Biochemist: The target is a BTB domain-containing protein from Poaceae, possibly a single domain of it, with this sequence: MKEGKEDMKPEVFKALLRFAYTGLLPETRKDQDVTCQHLLVAADRYGMRRLKLICEEKLCECINVGSAAIVLALAEQHRCEGLKKACFDFLAAPANLRAVVATEGFQHLSRSCPSLMAEVITMSLGIS

The starting minibinder is: MNYDRADELVEMIEKVEDRKEFDRLFSQHSMVYYRHIGVGTEEDKAEMKRRYGEFVKKQMKRL

Predicted structure:
Amino acid sequence: MKEGKEDMKPEVFKALLRFAYTGLLPETRKDQDVTCQHLLVAADRYGMRRLKLICEEKLCECINVGSAAIVLALAEQHRCEGLKKACFDFLAAPANLRAVVATEGFQHLSRSCPSLMAEVITMSLGIS
Amino acid sequence: MNYDRADELVEMIEKVEDRKEFDRLFSQHSMVYYRHIGVGTEEDKAEMKRRYGEFVKKQMKRL
Repeated sequence: MKEGKEDMKPEVFKALLRFAYTGLLPETRKDQDVTCQHLLVAADRYGMRRLKLICEEKLCECINVGSAAIVLALAEQHRCEGLKKACFDFLAAPANLRAVVATEGFQHLSRSCPSLMAEVITMSLGIS
Repeated sequence: MNYDRADELVEMIEKVEDRKEFDRLFSQHSMVYYRHIGVGTEEDKAEMKRRYGEFVKKQMKRL
């Protein structure tokens, strides 16, 4: 029975298998952060705790204006507290926040996760 | 800063019972604040902090 989701991309599946067999991931190029996002989802789904933490670390290193909303959504959805904090740290800089707010990913997130949006405003204004 | 739209949204949010409409209005209210974060004087920032703090506190149980 299909799990009602899109099939895993071949490169993600290969990385998952390689890690399971060797304990190693290949060095991630900057243009492969989407692969790391998918790998985080797969690692969480299959209970691969060490792989999940490695993916979180890699995603923390590549947070930028284009990815911040997407990574924040993943961190919330997959309960990645360290990754969520890294996203909040990035958004704490007003210039970064204003740029991210303009992205389509953030606009979508604002409609789908109201409580998360309140968390970001609360952090930005220094409300305890 | 002009808080007329935010005040209007707060009134609507306080009256709404439908969950989808609550989420929609809450999002619109949040976007008013996002447009103003990092803009204005220290007095503007302090007022924004006070207003948003009161709003979130009131709505906490519905979030």

Structural biologist: All structures and binding effects here are computed predictions, with no experimental measurements behind them.

Biochemist: The first step combines I37F and K57L in the binder. What happens?

Structural biologist: The modelled interface deteriorates sharply. In the parent, I37 on helix 2 rests against target L97, I121 and S124, and its backbone hydrogen-bonds to target R98. K57, on helix 3, has no lasting contact. The variant cannot be placed reliably, and neither substitution can be blamed separately.

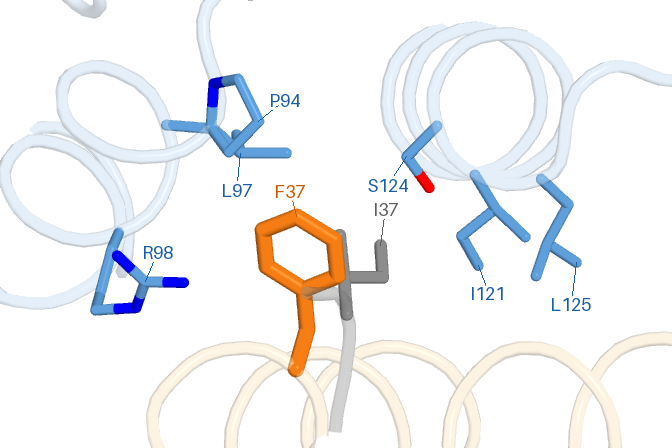
I37F near target L97, R98, I121 and S124, with the old side chain gray, the new one orange and target residues blue. These views use one predicted model apiece and draw its polar contacts as dashes; the text follows the consensus of the predictions, so the two can differ.

Biochemist: What about I37V alone?

Structural biologist: It is predicted to bind far worse. Valine keeps target L97 and the backbone bond to R98, but loses I121 and S124. Isoleucine's extra carbon seems necessary to span this patch.

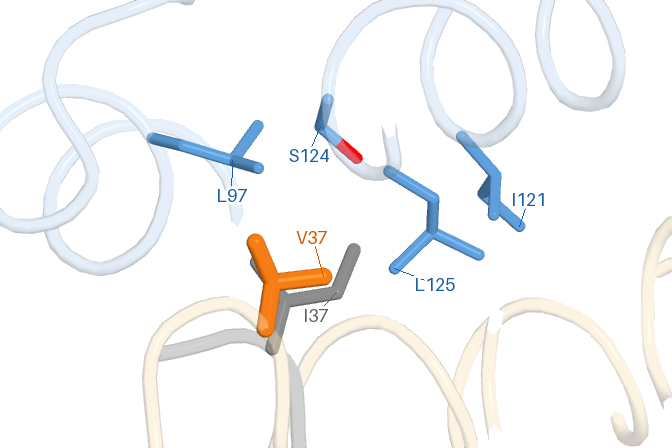
I37V with target L97, I121, S124 and L125.

Biochemist: And S30W together with L63E?

Structural biologist: Expect a much weaker binder, with no dependable pose. S30, on helix 2, only grazes target M117 and I121, while the terminal L63 leans on target S115. Either crowding by tryptophan or the new charge could be responsible.

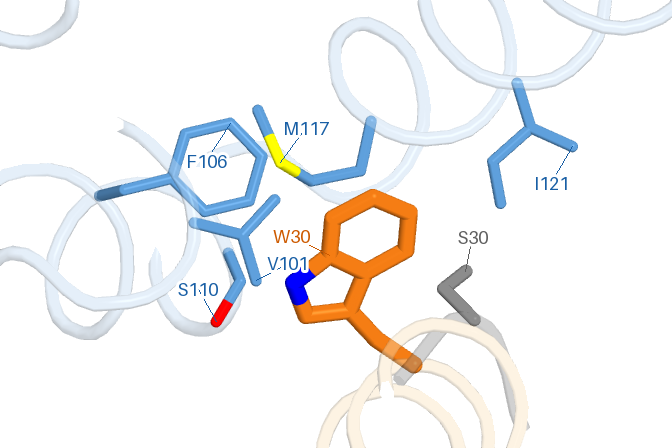
S30W overlaid on the parent's pose, near target F106, M117 and I121.

Biochemist: How does Y33F fare?

Structural biologist: It is predicted to diminish binding greatly. Y33 lies against target I121 from helix 2, but the phenylalanine variant has no convincing placement. Only a hydroxyl is removed, and the parent's contacts don't explain why that matters.

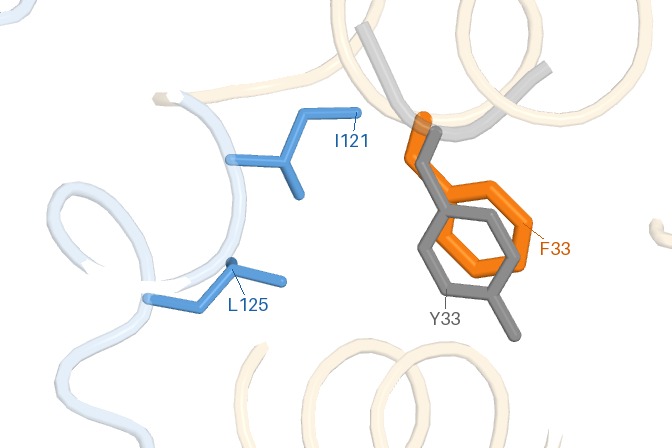
Y33F beside target I121 and L125.

Biochemist: Suppose Y33F is paired with K57L?

Structural biologist: Again the modelled interface deteriorates badly. The pose that holds Y33 against target I121 becomes uncertain. Y33F does that by itself, so we learn only that leucine at 57 offers no rescue.

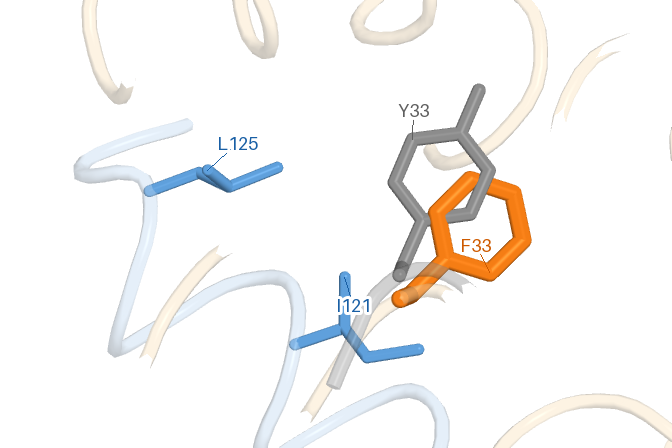
Y33F, from the paired variant, with target I121 and L125.

Biochemist: What does R35K do?

Structural biologist: It is predicted to boost binding, and becomes the parent. R35, on helix 2, brushes target R98, whereas lysine makes no persistent contact. Moving a positive charge away from that arginine might help, but no new contact accounts for the gain.

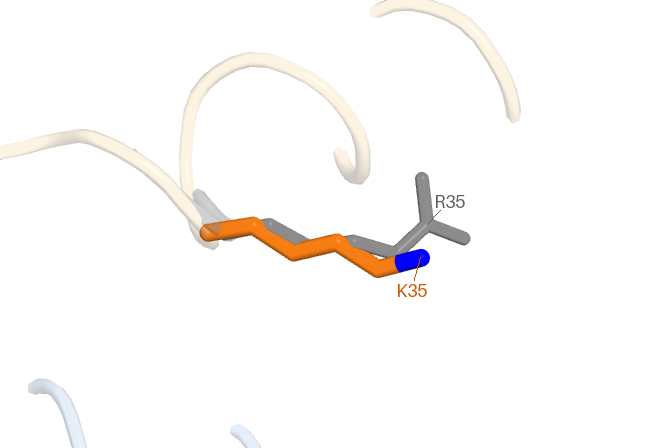
R35K, with no target residue close enough to draw.

Biochemist: Next come D23E and Y34L together.

Structural biologist: The modelled interface improves, and both carry forward. Both lie on helix 2. E23 touches target P114 just as aspartate does. L34 keeps the tyrosine's hydrophobic partners, target V101, F106, M117, V120 and I121, but gives up L97 and a hydrogen bond to the M117 backbone.

Meanwhile, binder M31 gains target F106 and S110, and I37 gains L125. Binder Y52 loses target L125, and L63 loses P114 and S115. A smaller residue at 34 may let the helix settle differently, though neither substitution can take the credit alone.

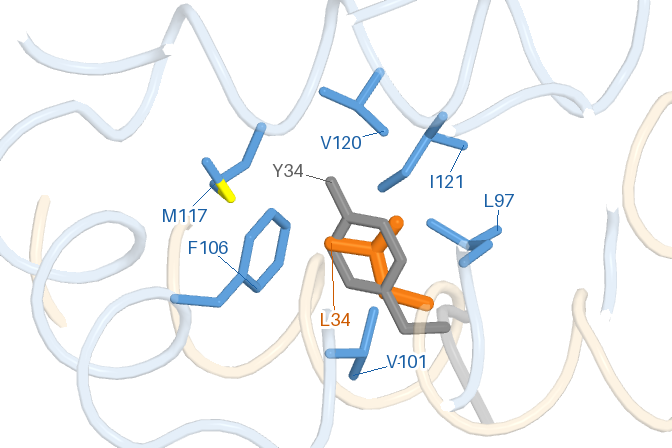
Y34L among target L97, V101, F106, M117, V120 and I121.

Biochemist: What is the result of S27D?

Structural biologist: Predicted binding is far worse, and the pose is unresolved. S27, on helix 2, hydrogen-bonds to the backbone of target S110. Aspartate cannot ordinarily donate such a bond, and its charge may sit poorly beside a backbone carbonyl.

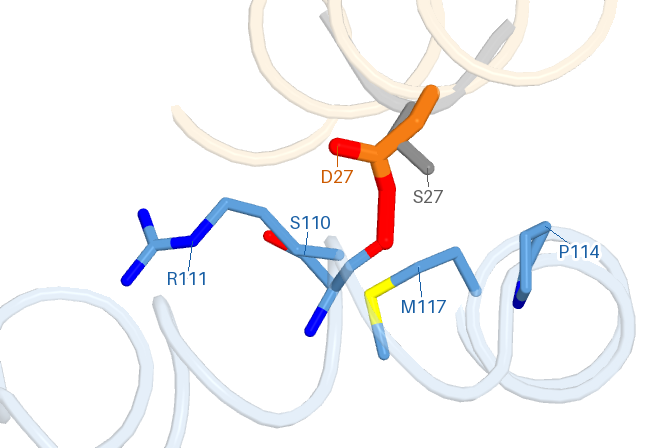
S27D near target S110, R111, P114 and M117.

Biochemist: And L34Q?

Structural biologist: That is expected to be a much weaker binder. Leucine sits among target V101, F106, M117, V120 and I121, while the glutamine variant finds no reliable position. Burying an amide among these nonpolar side chains probably costs too much.

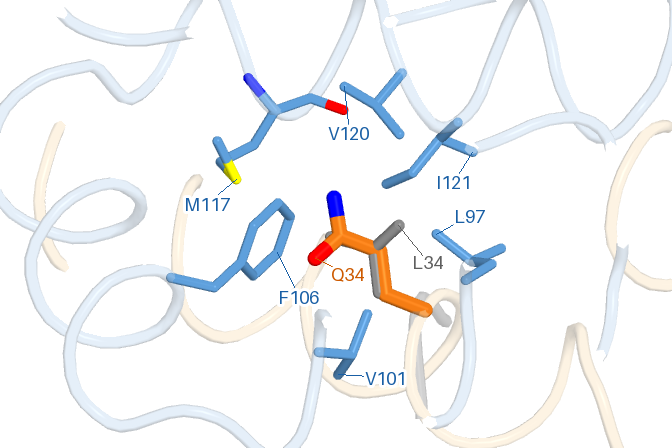
L34Q overlaid on the parent's pose, near target V101, F106, M117 and I121.

Biochemist: Does H29W change anything?

Structural biologist: Predicted binding stays about level, so the parent stands. H29, on helix 2, has no regular partner, and tryptophan reaches target I121. Binder S30 gains target M117, but L34 loses it, and K49 loses its hydrogen bond to the target G126 backbone. The gains and losses may cancel.

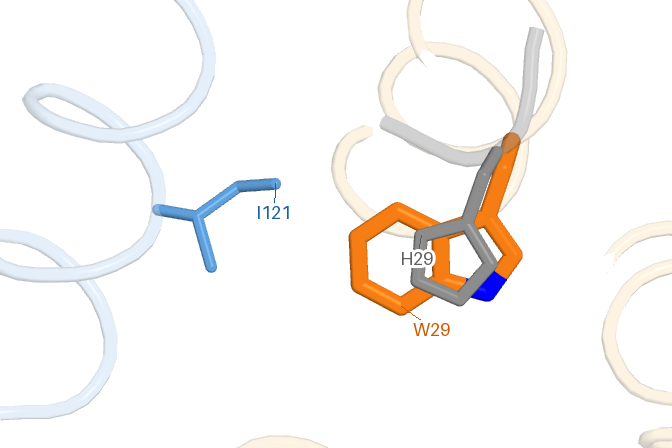
H29W next to target I121.

Biochemist: What happens with I37H?

Structural biologist: The modelled interface deteriorates severely. Isoleucine fits against target L97, I121, S124 and L125, whereas histidine only skims P94, R98 and S124. Binder F26 also loses target P114, and new contacts from Y33 and K57 don't compensate. A flat, polar ring seems ill suited to this largely aliphatic patch.

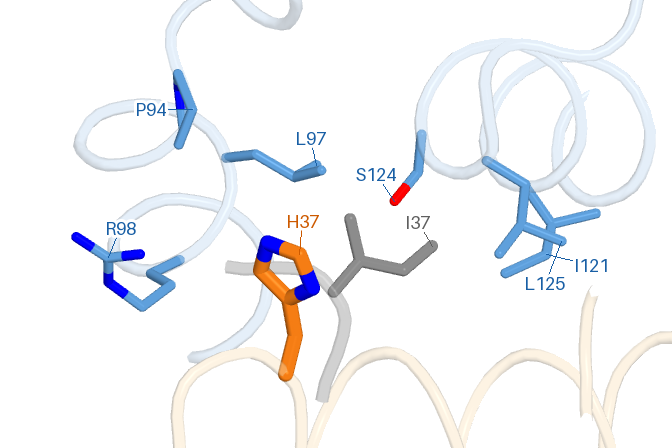
I37H with target P94, L97, R98, I121, S124 and L125.

Biochemist: How about S30W by itself?

Structural biologist: It is predicted to diminish binding drastically. Serine's light touch on target M117 and I121 gives way to an uncertain pose. So tryptophan is damaging without L63E, at least in this parent, presumably because the gap is too narrow.

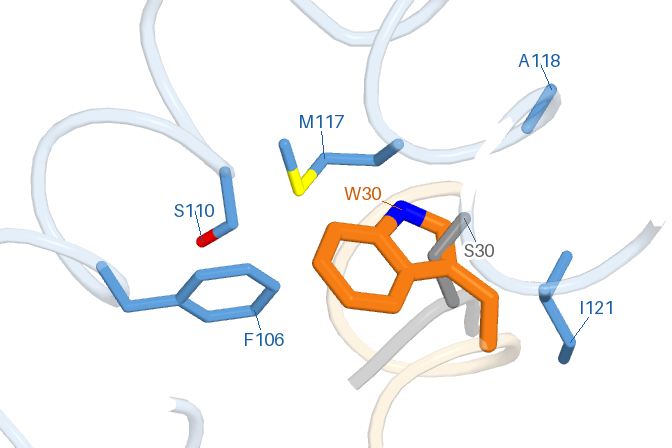
S30W near target F106, S110, M117, A118 and I121.

Biochemist: Where does L34V leave us?

Structural biologist: The modelled interface is about as good as before, and leucine stays. Valine holds target V101, F106 and I121 but loses M117 and V120, while binder S30 and M31 pick up M117. Given the glutamine result, nonpolar character seems to matter more here than exact size.

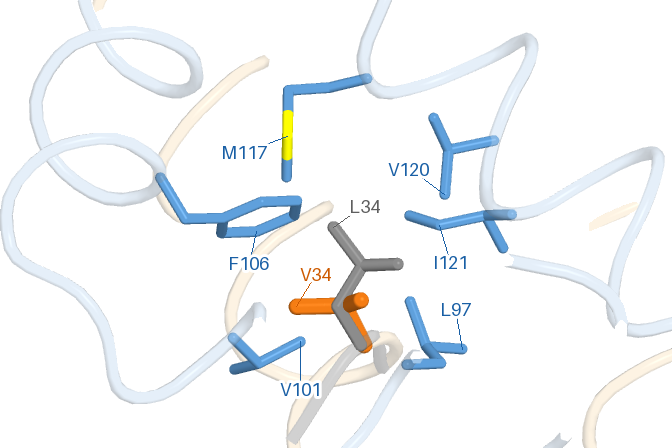
L34V among target V101, F106, M117, V120 and I121.

Biochemist: On helix 3, what about K45L?

Structural biologist: The variant is predicted to bind much worse. K45 lies against target L125, and with leucine the binder has no trustworthy placement. Lysine's reach or charge may matter, but that contact doesn't explain so large a loss.

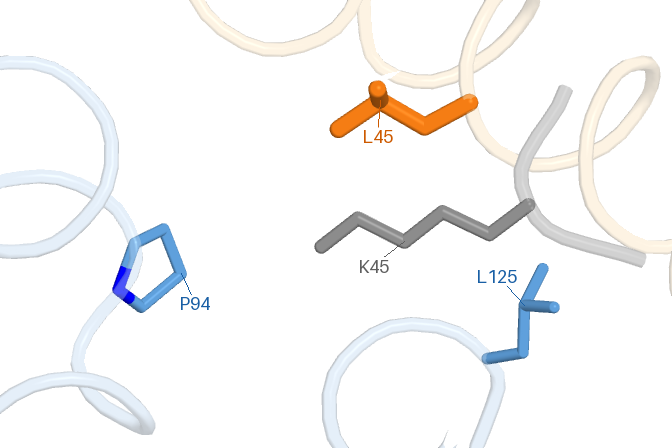
K45L with target P94 and L125.

Biochemist: And Y52I, on the same helix?

Structural biologist: This too is expected to be a far weaker binder. Isoleucine still touches target I121 and I127, as tyrosine does. However, binder L34 loses target M117, I37 loses I121, and K49 loses its bond to G126. The broad ring may support the seating of both helices.

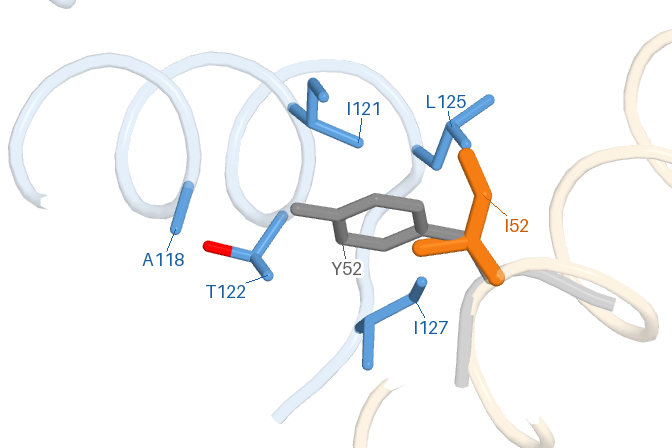
Y52I near target A118, I121, T122, L125 and I127.

Biochemist: What comes of G38Q?

Structural biologist: Predicted binding hardly moves, and it isn't kept. G38, on helix 2, makes only glancing contact with target P94, L97 and R98. Glutamine settles against R98, but binder M31 loses target F106, and L34 loses M117 and V120. There appears to be room for a side chain, though this one brings no net benefit.

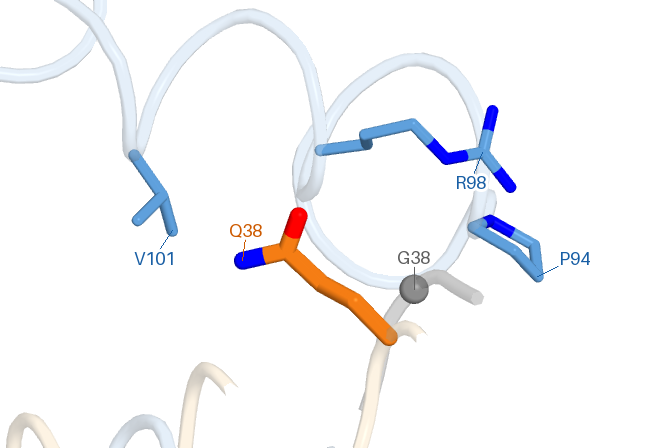
G38Q with target P94, R98 and V101.

Biochemist: How does S30Y turn out?

Structural biologist: The modelled interface deteriorates greatly, leaving no credible pose. As with tryptophan, a large ring replaces a serine that just reaches target M117 and I121, which again suggests crowding.

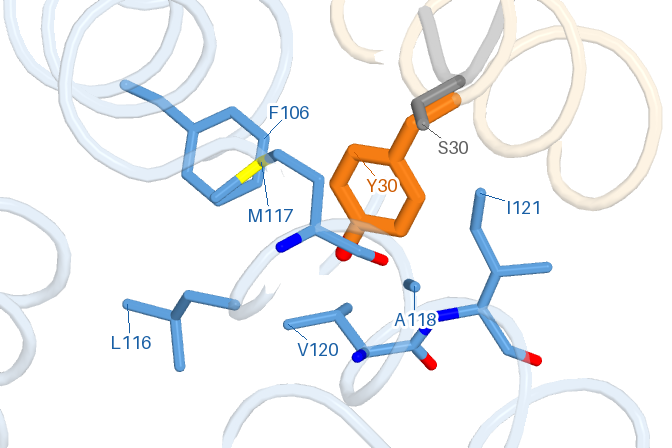
S30Y overlaid on the parent's pose, near target F106, M117, A118 and I121.

Biochemist: What do I37F and K57L do in the current parent?

Structural biologist: They are predicted to diminish binding heavily. F37 retains target L97 but loses I121, S124 and L125. L57 gains target I127 and binder Y33 gains a hydrogen bond to S124, yet F26 loses P114 and M48 loses L125. A poor fit at 37 would agree with valine and histidine, but K57L's share remains unknown.

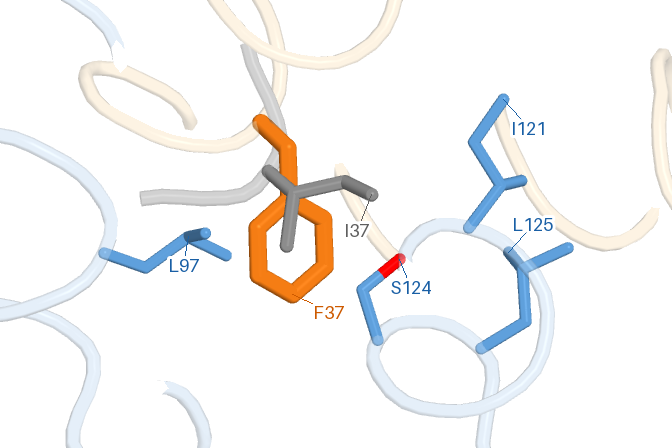
I37F with target L97, I121, S124 and L125.

Biochemist: And G38V?

Structural biologist: It is predicted to bind better, and is kept. Where glycine barely reaches the surface, valine nestles against target L97, R98 and V101, and its backbone hydrogen-bonds to R98. Binder Y52 regains target L125 and M60 gains S115 and A118, although L34 loses M117 and V120, and I37 loses L97. A compact, nonpolar side chain seems to fill this space better than glutamine.

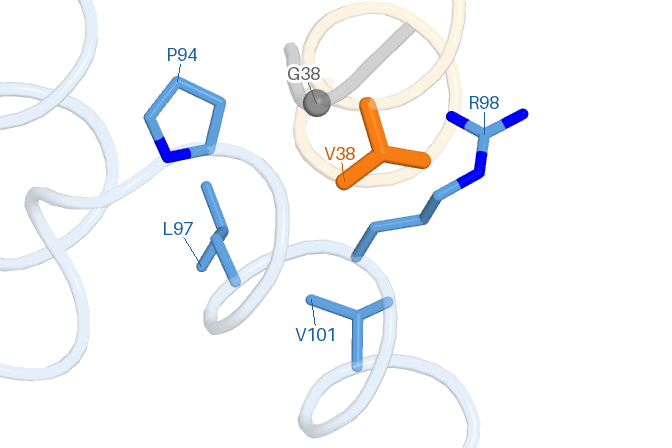
G38V with target P94, L97, R98 and V101.

Biochemist: Which design is best overall?

Structural biologist: The one carrying D23E, Y34L, R35K and G38V. It has a confidently modelled interface and is expected to be a far stronger binder than the start: MNYDRADELVEMIEKVEDRKEFERLFSQHSMVYLKHIVVGTEEDKAEMKRRYGEFVKKQMKRL

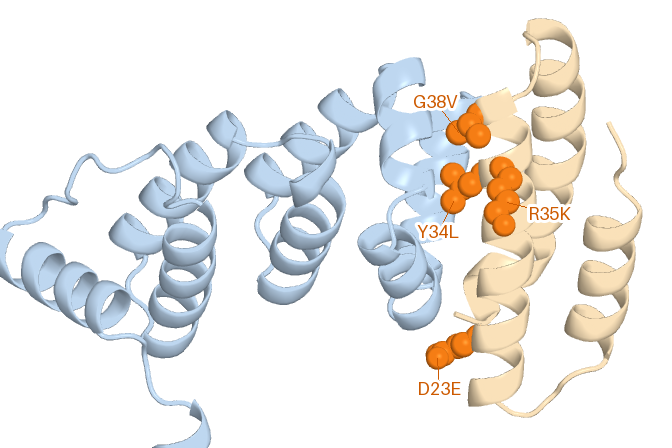
The final complex, with the target pale blue, the binder pale orange and side chains that differ from the start as orange spheres.

Biochemist: So what does this target want from a binder?

Structural biologist: The predictions favor a nonpolar stripe on binder helix 2: leucine or valine at 34 against target V101, F106 and I121, isoleucine at 37 against I121, S124 and L125, and valine at 38 against L97, R98 and V101. They also favor serine at 27 to bond with the target S110 backbone, a small residue at 30 beside M117, and tyrosine at 33 over I121. Binder E23 and F26 cover target P114, and lysine is preferred to arginine at 35.

On helix 3, they favor keeping K45 against target L125 and Y52 across I121, L125 and I127, alongside M48 on L125 and K49 bonded to the G126 backbone.

They argue against large rings at 30, aspartate at 27, glutamine at 34, shortening 37 or giving it a ring, and replacing Y33, K45 or Y52 with the purely hydrophobic residues tried here.